Mutating an antibody Fv against the C2 domain of Doc2α

The target was a C2 domain of human double C2-like domain-containing protein alpha (Doc2α). The site lay across several β-strands and their neighbouring loops.

Target sequence: ERGRILLSLSYSSRRRGLLVGILRCAHLAAMDVNGYSDPYVKTYLRPDVDKKSKHKTCVKKKTLNPEFNEEFFYEIELSTLATKTLEVTVWDYDIGKSNDFIGGVSLGPGARGEARKHWSDCLQQPDAALERWH

Starting antibody: VH: EVQLVQSGAEVKKPGSSVKVSCKASGGNFRFDAFSWVRQAPGQGLEWMGVIMLVIDLTNYAQKFQGRVTITADESTSTAYMELSSLRSEDTAVYYCARKDYSYSRRIYWGQGTLVTVSS VL: NFMLTQPHSVSESPGKTVTISCTRSSGSIGGSSVQWYQQRPGSAPTTVIYENSYRGSGVPDRFSGSIDSSSNSASLTISGLKTEDEADYYCQSSDRKRGIEVFGGGTKLTVL

The two are predicted to dock like this:
Amino acid sequence: ERGRILLSLSYSSRRRGLLVGILRCAHLAAMDVNGYSDPYVKTYLRPDVDKKSKHKTCVKKKTLNPEFNEEFFYEIELSTLATKTLEVTVWDYDIGKSNDFIGGVSLGPGARGEARKHWSDCLQQPDAALERWH
Amino acid sequence: EVQLVQSGAEVKKPGSSVKVSCKASGGNFRFDAFSWVRQAPGQGLEWMGVIMLVIDLTNYAQKFQGRVTITADESTSTAYMELSSLRSEDTAVYYCARKDYSYSRRIYWGQGTLVTVSS
Amino acid sequence: NFMLTQPHSVSESPGKTVTISCTRSSGSIGGSSVQWYQQRPGSAPTTVIYENSYRGSGVPDRFSGSIDSSSNSASLTISGLKTEDEADYYCQSSDRKRGIEVFGGGTKLTVL
């Protein structure tokens, strides 16, 4: 029973880019016995040559099961996307302190299991929106 | 399964340096925290420092500040701990420990590396 | 920095229950996760409890971890003691402000 994140991936052939949906998380780790986090999600597309691939969601207050329903877009050709890794990380926001890393998933050619399958399926099915838990 | 394999035992002279490696398999090397912990003969566990690439974190216990360097090489999935200006009291078993943030959230230990510092 | 204080040793008979305490000197015990490690003589540590109460891989149900905010302590409870449980046990927690990890001094468990 570990924290999970529901992601949507879709390559838009019309817009020539990857749509990344950060839908929600479930059962995030509580970092202390008081049982809460203020989670948010960051995404990067690596290698991040221009250092412009960072996206982040809003912060959800006091929840281990945040619902974000946010979408990010990466303008990129499909053949180039096939060589990239999508890094999705979940953080606990703490005003005035360093934010705590909660967990993450990497999707790309080096990924394993469901992350690899989700990435492969996305590349093979342009314009389909594919939602998977990670 | 996450596995950690450390480099072999070393015998060093006072004043020299030692670099211990910790080869990781499984999990996501970039997301995981790698801690170095030592244990002198008959003593308890003593934290030395940690590295975690995803958050660009490297941090050391005050006792070792200035003598320890912890690094990681993502391309080889290997963490390193280097301790300089060795003294006889640095004789210990050195462990790496890995917290998996991608999958199990469990903490795994390497087998340990004995470093003996003697004249 | 804070300290984690454990009893130096505890002993109990096979089949009985033992509790090993881990008291935090400053800051709340509940402010960061607590781990418990088992180390048999000549062996590397293994994780018996992580994140306060979750058991490590292959760890039997008779091992449990708990937090008591009123005494600012964590506890490792081992029920149905077996001779194979004889080992050193360490608690560990973090100082999130300073980004450091702190170990307790260790407790030698003897099963008589």

Residues are numbered sequentially along each chain, not by an antibody scheme. All structures and effects came from computation, and none was measured experimentally.

In the starting model, the heavy chain covered a hydrophobic patch around target Trp91, Phe101 and Val105, bordered by Arg46 and Glu87. The light chain reached target Met31, Val33 and Asp100. Each variant was built from the best design so far, the incumbent, and compared with it. Mutations were carried forward only when a variant replaced the incumbent.

(1) The first variant had tyrosine in place of heavy-chain Ser102 and glutamate in place of heavy-chain Arg105. The serine had grazed target Gly104, while the arginine had rested against target Ala29 and hydrogen-bonded to the Ile102 backbone. The predicted effect was strongly negative, and no reliable binding arrangement emerged. Glutamate cannot donate arginine's hydrogen bond and tyrosine may have been too bulky, but either mutation could have been responsible.

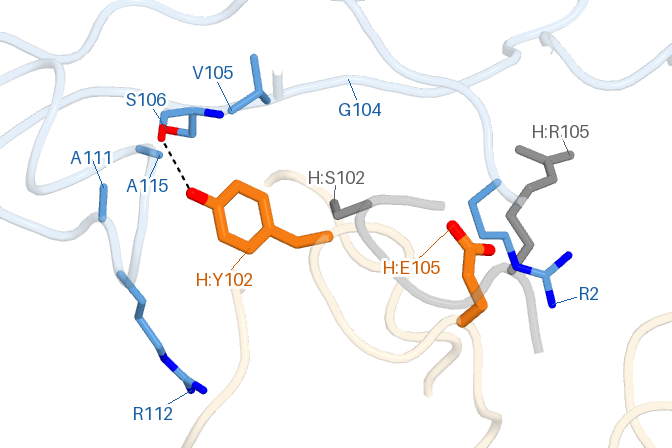
Tyrosine at heavy-chain 102 and glutamate at 105, with old side chains gray, new ones orange and target residues, including Arg2 and Gly104, blue. Dashes in these pictures mark polar contacts in a single prediction; a bond that most other predictions lack is treated as absent in the text.

(2) Glutamate went in place of heavy-chain Arg106, which had no lasting contact, and lysine in place of light-chain Arg96, which had engaged target Met31 and Asp100. The predicted effect was neutral, so the incumbent stayed. Lysine kept the hydrogen bond to the Met31 backbone and the salt bridge with Asp100, though not the packing against Met31, suggesting that either basic residue could serve.

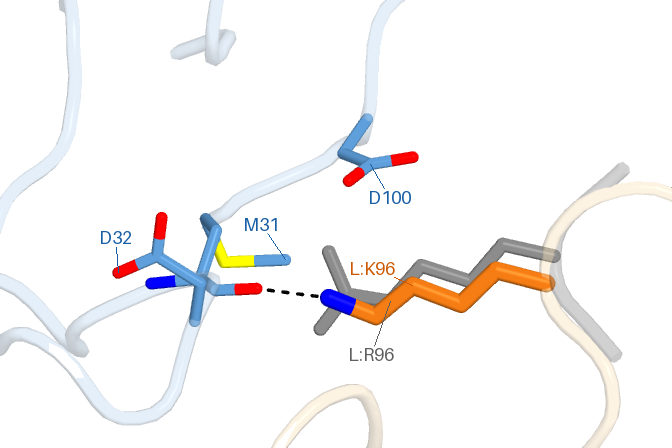
Lysine in place of light-chain Arg96, with target Met31, Asp32 and Asp100.

(3) This variant carried phenylalanine in place of heavy-chain Tyr101, which had lain against target Phe101, and lysine in place of light-chain Gly99, which had no regular partner. With a slightly positive predicted effect, it became the incumbent. The aromatic contact survived without the hydroxyl, and the lysine brushed target Ser98 and Asp100. A less polar ring or a positive charge near the aspartate may have helped.

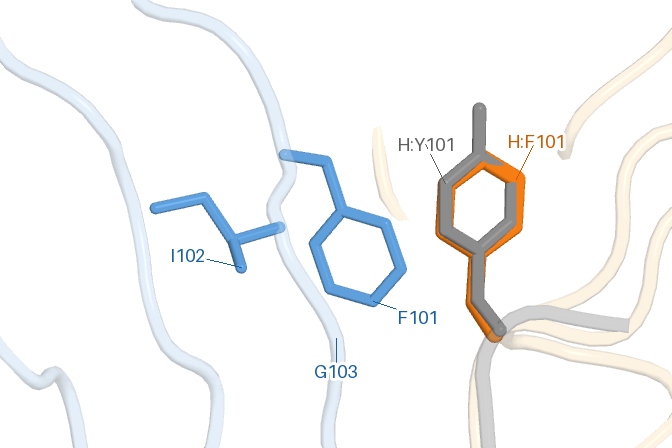
Phenylalanine in place of heavy-chain Tyr101, with target Phe101, Ile102 and Gly103.

(4) Glycine was put in place of heavy-chain Tyr103, which had only skimmed target Arg2. The predicted effect was negligible, and the mutation was dropped. Glycine skimmed the same residue, implying that the ring had contributed little.

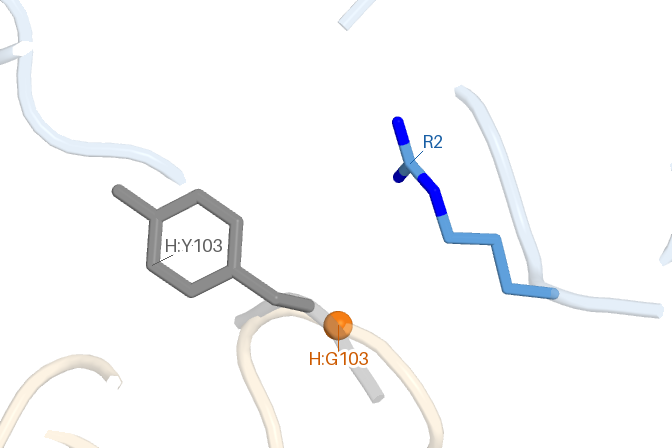
Glycine in place of heavy-chain Tyr103, with target Arg2.

(5) Next came glutamate in place of light-chain Lys97, which had made no persistent contact. The predicted effect was probably negative, and lysine was retained. Glutamate found no partner either, despite the nearby target Lys97. Elsewhere, heavy-chain Arg30 stopped packing against target Arg46, but the contacts offered no clear explanation.

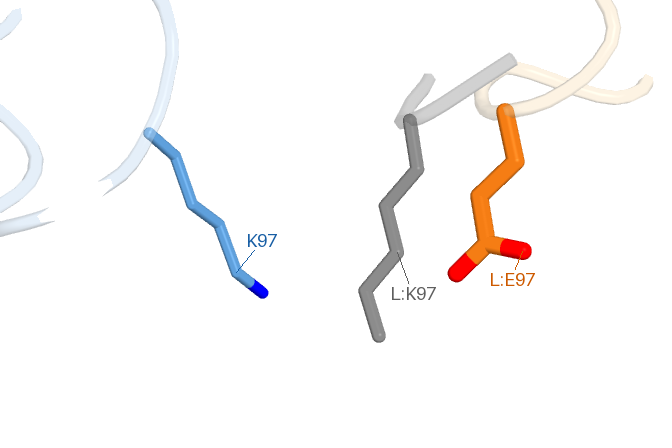
Glutamate in place of light-chain Lys97, with target Lys97.

(6) The heavy chain received aspartate in place of Arg30 and serine in place of Tyr103, and the light chain valine in place of Gly30. The arginine had lain against target Arg46 and formed a salt bridge with Glu87. The tyrosine had grazed target Arg2, and the glycine had shared a backbone hydrogen bond with target Val33. The predicted effect was strongly negative, leaving no dependable model of the complex, and the variant was discarded. Repulsion between aspartate and target Glu87 was a plausible cause, though it was not isolated.

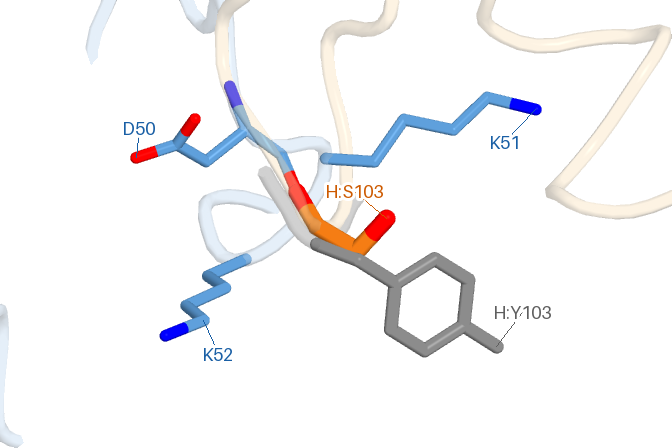
Serine in place of heavy-chain Tyr103, with the old binder overlaid on the new pose and target Asp50, Lys51 and Lys52 drawn.

(7) This variant combined leucine in place of heavy-chain Phe31, isoleucine in place of heavy-chain Thr58 and arginine in place of light-chain Gly30. The phenylalanine had sat among target Glu87, Thr89, Phe101, Gly104 and Val105, the threonine had no stable contact, and the glycine had bonded to target Val33. The predicted effect was neutral, and the incumbent stood. In a shifted pose, leucine kept only Val105 and neither of the other new residues held a contact. Fresh contacts between heavy-chain Tyr103 and target Arg112 may have offset the losses.

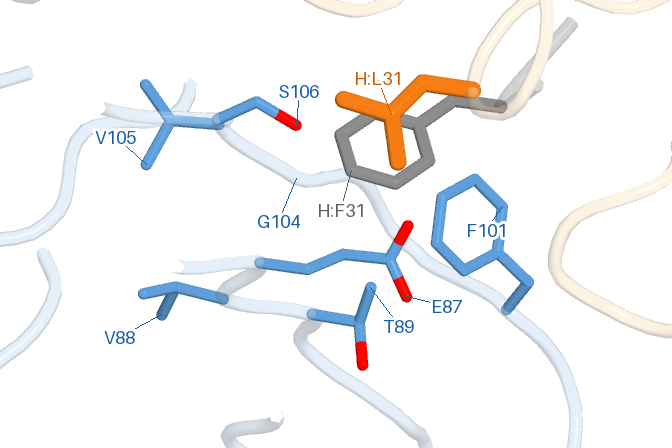
Leucine in place of heavy-chain Phe31, with target residues including Thr89, Phe101 and Val105.

(8) Lysine was introduced in place of heavy-chain Tyr103, methionine in place of light-chain Tyr50 and tryptophan in place of light-chain Lys97. Tyr103 had brushed target Arg2, and the others had no consistent partner. The predicted effect was negative, so none was kept. The new lysine formed a salt bridge with target Glu1, and tryptophan lay against target Asp94 and Lys97. These gains left the decline unexplained and showed that extra contacts need not improve a design.

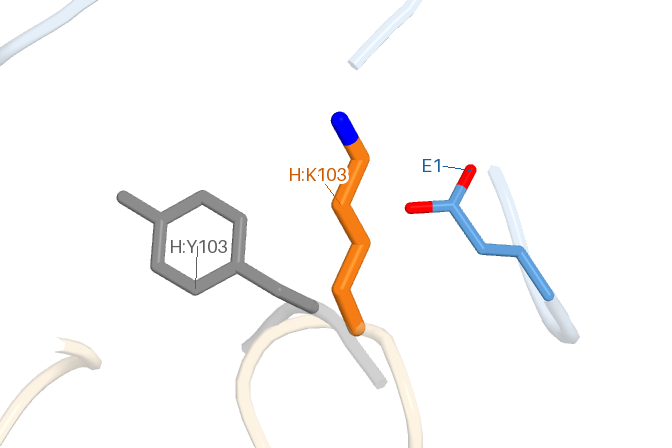
Lysine in place of heavy-chain Tyr103, with target Glu1.

(9) Glutamate was tried in place of heavy-chain Tyr103, still in faint contact with target Arg2. The predicted effect was neutral, and tyrosine stayed. Glutamate made the same faint contact without a salt bridge, perhaps because opposite charges gain little at a solvent-exposed edge.

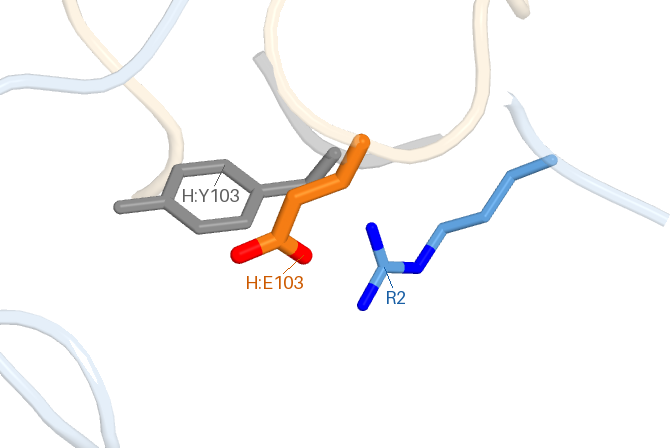
Glutamate in place of heavy-chain Tyr103, with target Arg2.

(10) Methionine went in place of heavy-chain Phe31, whose ring had touched target Glu87, Thr89, Phe101, Gly104 and Val105. The predicted effect was positive, making this variant the incumbent. Methionine kept those contacts except Glu87. Heavy-chain Val54 now reached target Glu87, heavy-chain Ile55 met target Phe101, and light-chain Lys99 formed a salt bridge with target Asp100. A flexible, unbranched side chain may have fitted the strand surface better than a rigid ring or branched leucine.

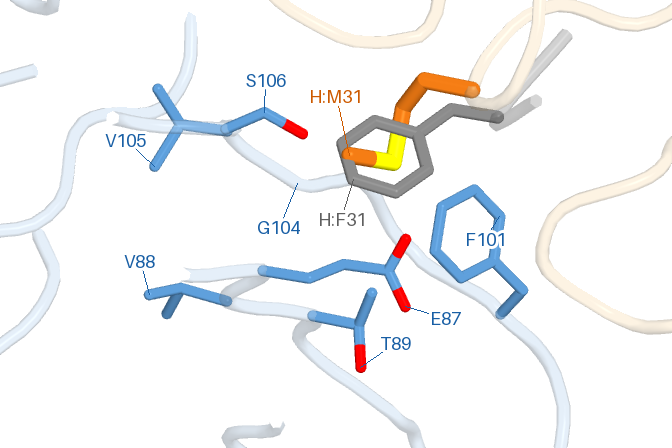
Methionine in place of heavy-chain Phe31, with target residues including Glu87, Phe101 and Val105.

(11) The mutations were isoleucine in place of heavy-chain Met52, lysine in place of heavy-chain Val54 and arginine in place of light-chain Tyr54. Both heavy-chain residues had pressed against target Phe101, the valine also against Glu87, while the tyrosine had grazed target Glu1. A strongly negative predicted effect ruled the variant out, and the antibody could not be placed with confidence. Burying lysine's charge against an aromatic patch may have been costly, although the other mutations could have contributed.

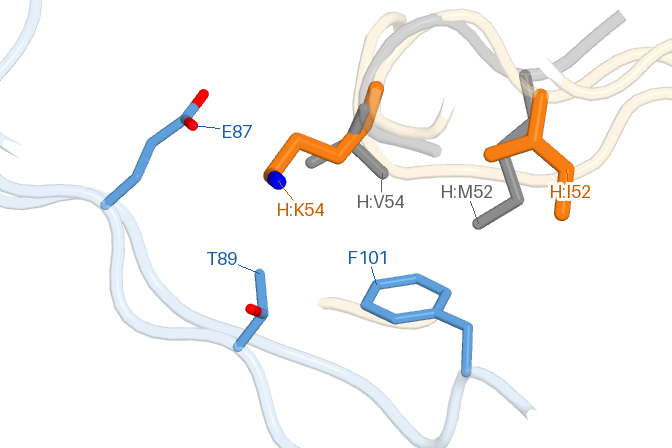
Lysine at heavy-chain 54 and isoleucine at 52, with target Glu87, Thr89 and Phe101.

(12) Valine was put in place of heavy-chain Tyr103, whose backbone now hydrogen-bonded to target Arg2. The predicted effect was slightly negative, and the incumbent remained. That bond faded to a light touch, and heavy-chain Ser102 lost its hydrogen bond to the target Gly104 backbone. Since glycine and glutamate had been tolerated earlier, valine's β-branching may have nudged the loop.

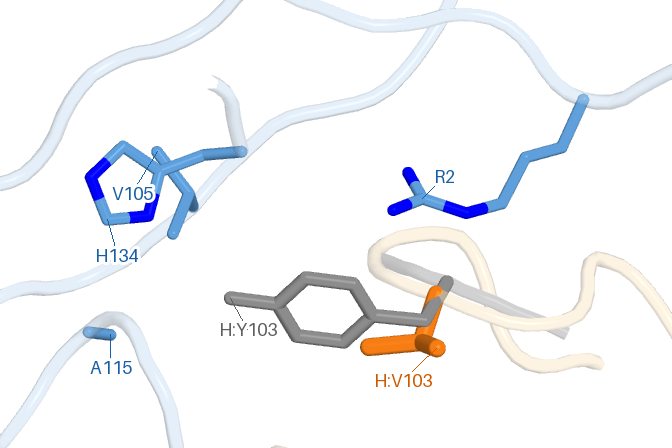
Valine in place of heavy-chain Tyr103, with target Arg2, Val105, Ala115 and His134.

(13) This variant had tyrosine in place of light-chain Gly30, the backbone partner of target Val33. The predicted effect was negative, so glycine was kept. The hydrogen bond disappeared, and tyrosine made no lasting contact. Arginine had also lost this bond in the otherwise altered, neutral variant 7, suggesting that glycine permitted the close backbone approach.

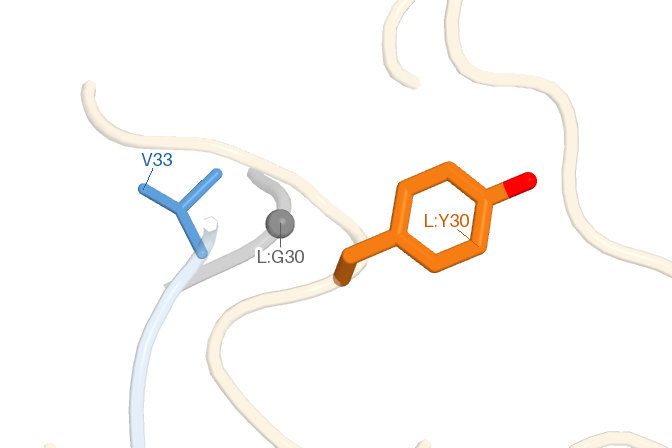
Tyrosine in place of light-chain Gly30, with target Val33.

(14) Phenylalanine returned in place of heavy-chain Met31, together with arginine in place of light-chain Lys97. The methionine had covered target Thr89, Phe101, Gly104 and Val105, and the lysine had just reached target Lys97. The predicted effect was negative, and both mutations were dropped. The ring regained its former contacts, but heavy-chain Val54 and Ile55 lost those acquired in variant 10, while arginine lay against the like-charged target Lys97. The reversal probably accounted for much of the decline, with repulsion possibly adding to it.

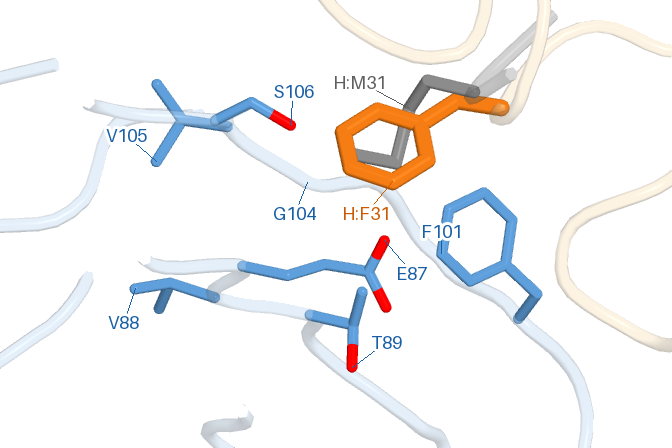
Phenylalanine in place of heavy-chain Met31, with target residues including Glu87, Thr89 and Phe101.

(15) Arginine was tried in place of light-chain Lys99, which had formed a salt bridge with target Asp100. Here the predicted effect was negative, and lysine stayed. Arginine hydrogen-bonded to the target Asn99 backbone instead. The charge was unchanged, so side-chain length and shape probably determined whether the salt bridge formed.

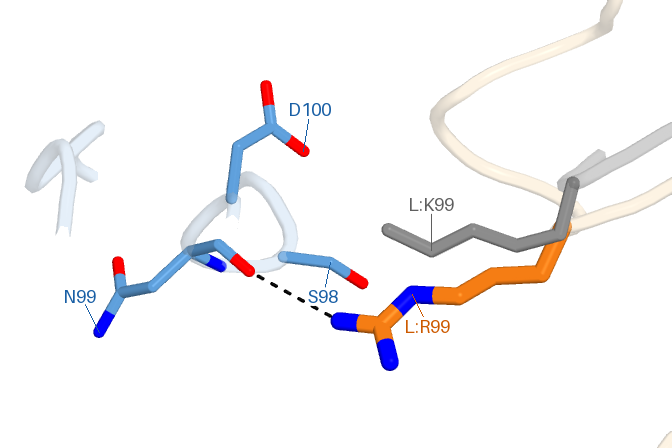
Arginine in place of light-chain Lys99, with target Ser98, Asn99 and Asp100.

(16) Proline went in place of heavy-chain Ile55, which had leaned on target Trp91 and Phe101. A neutral predicted effect left the incumbent unchanged. Proline kept both contacts, while other residues gained some and lost others. Apparently a compact nonpolar residue sufficed here.

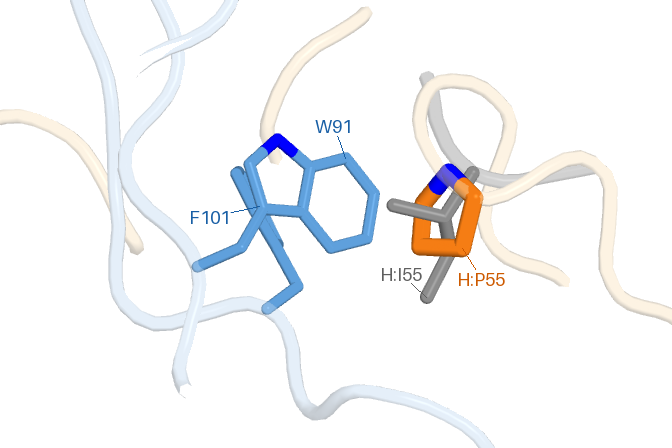
Proline in place of heavy-chain Ile55, with target Trp91 and Phe101.

(17) Tyrosine in place of heavy-chain Arg30 was combined with phenylalanine in place of heavy-chain Met31 and arginine in place of light-chain Lys97. On the target, Arg30 had engaged Arg46 and Glu87, Met31 had covered the hydrophobic patch, and the lysine had grazed Lys97. The predicted effect was strongly negative, and the variant was set aside. Tyrosine touched target Glu87 without a salt bridge, phenylalanine resumed its old contacts, and the new arginine's backbone bonded to target Lys97. Only the tyrosine distinguished this from the less damaging variant 14, pointing to the lost salt bridge as a likely extra cost.

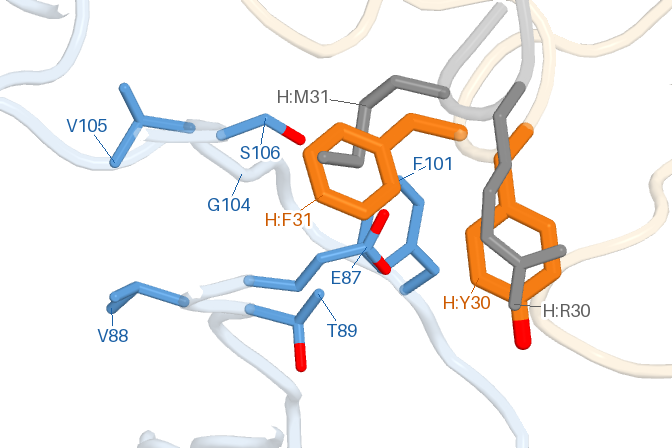
Phenylalanine at heavy-chain 31 and tyrosine at 30, with target residues including Glu87, Phe101 and Ser106.

(18) The heavy chain received alanine in place of Ile55, threonine in place of Ser102 and valine in place of Tyr103. The isoleucine had contacted target Trp91 and Phe101, the serine had hydrogen-bonded to the target Gly104 backbone, and the tyrosine's backbone to target Arg2. The predicted effect was positive, and the variant became the incumbent. Alanine retained only Trp91, threonine brushed Arg2 and Gly104, and valine brushed Arg2. These sparser contacts did not explain the gain. Valine alone had been slightly unfavorable, so the benefit presumably came from the other mutations or from the combination.

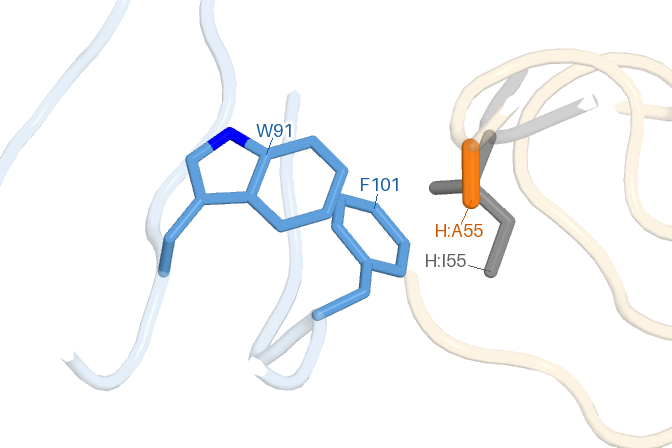
Alanine in place of heavy-chain Ile55, with target Trp91 and Phe101.

Variant 18 was the best design overall, with a confidently modelled interface and a strongly positive predicted effect relative to the start. It differed from the start at heavy-chain Met31, Ala55, Phe101, Thr102 and Val103 and at light-chain Lys99.

Final antibody: VH: EVQLVQSGAEVKKPGSSVKVSCKASGGNFRMDAFSWVRQAPGQGLEWMGVIMLVADLTNYAQKFQGRVTITADESTSTAYMELSSLRSEDTAVYYCARKDFTVSRRIYWGQGTLVTVSS VL: NFMLTQPHSVSESPGKTVTISCTRSSGSIGGSSVQWYQQRPGSAPTTVIYENSYRGSGVPDRFSGSIDSSSNSASLTISGLKTEDEADYYCQSSDRKRKIEVFGGGTKLTVL

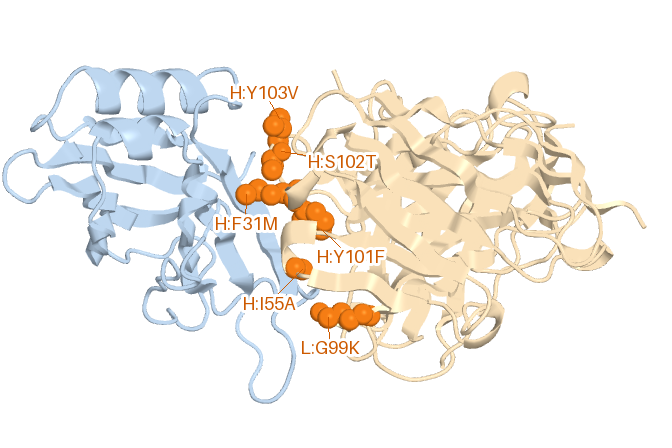
The final complex, with the target pale blue, the antibody pale orange and side chains that differ from the start as orange spheres.

Against this target, the predictions favored a nonpolar centre flanked by complementary charges. At the centre, methionine was preferred at heavy-chain 31, joining heavy-chain Met52, Val54 and Phe101 around target Phe101. A nonpolar residue as small as alanine could serve at heavy-chain 55 beside target Trp91. On the flanks, the models favored heavy-chain Arg30 opposite target Glu87, and a basic residue at light-chain 96 with lysine at 99 opposite target Asp100. The best design also kept light-chain Gly30 against target Val33, and heavy-chain Asn28, Glu74 and Arg105 paired with target Ser106, Arg46 and the Ile102 backbone, respectively, although those heavy-chain residues were never varied alone.

The predictions argued against removing the positive charge at heavy-chain 30, and against tyrosine at light-chain 30 or arginine at light-chain 99. Lysine at heavy-chain 54 and glutamate at heavy-chain 105 were also suspect, though seen only alongside other mutations. Single changes at the peripheral heavy-chain 103 offered no predicted gain.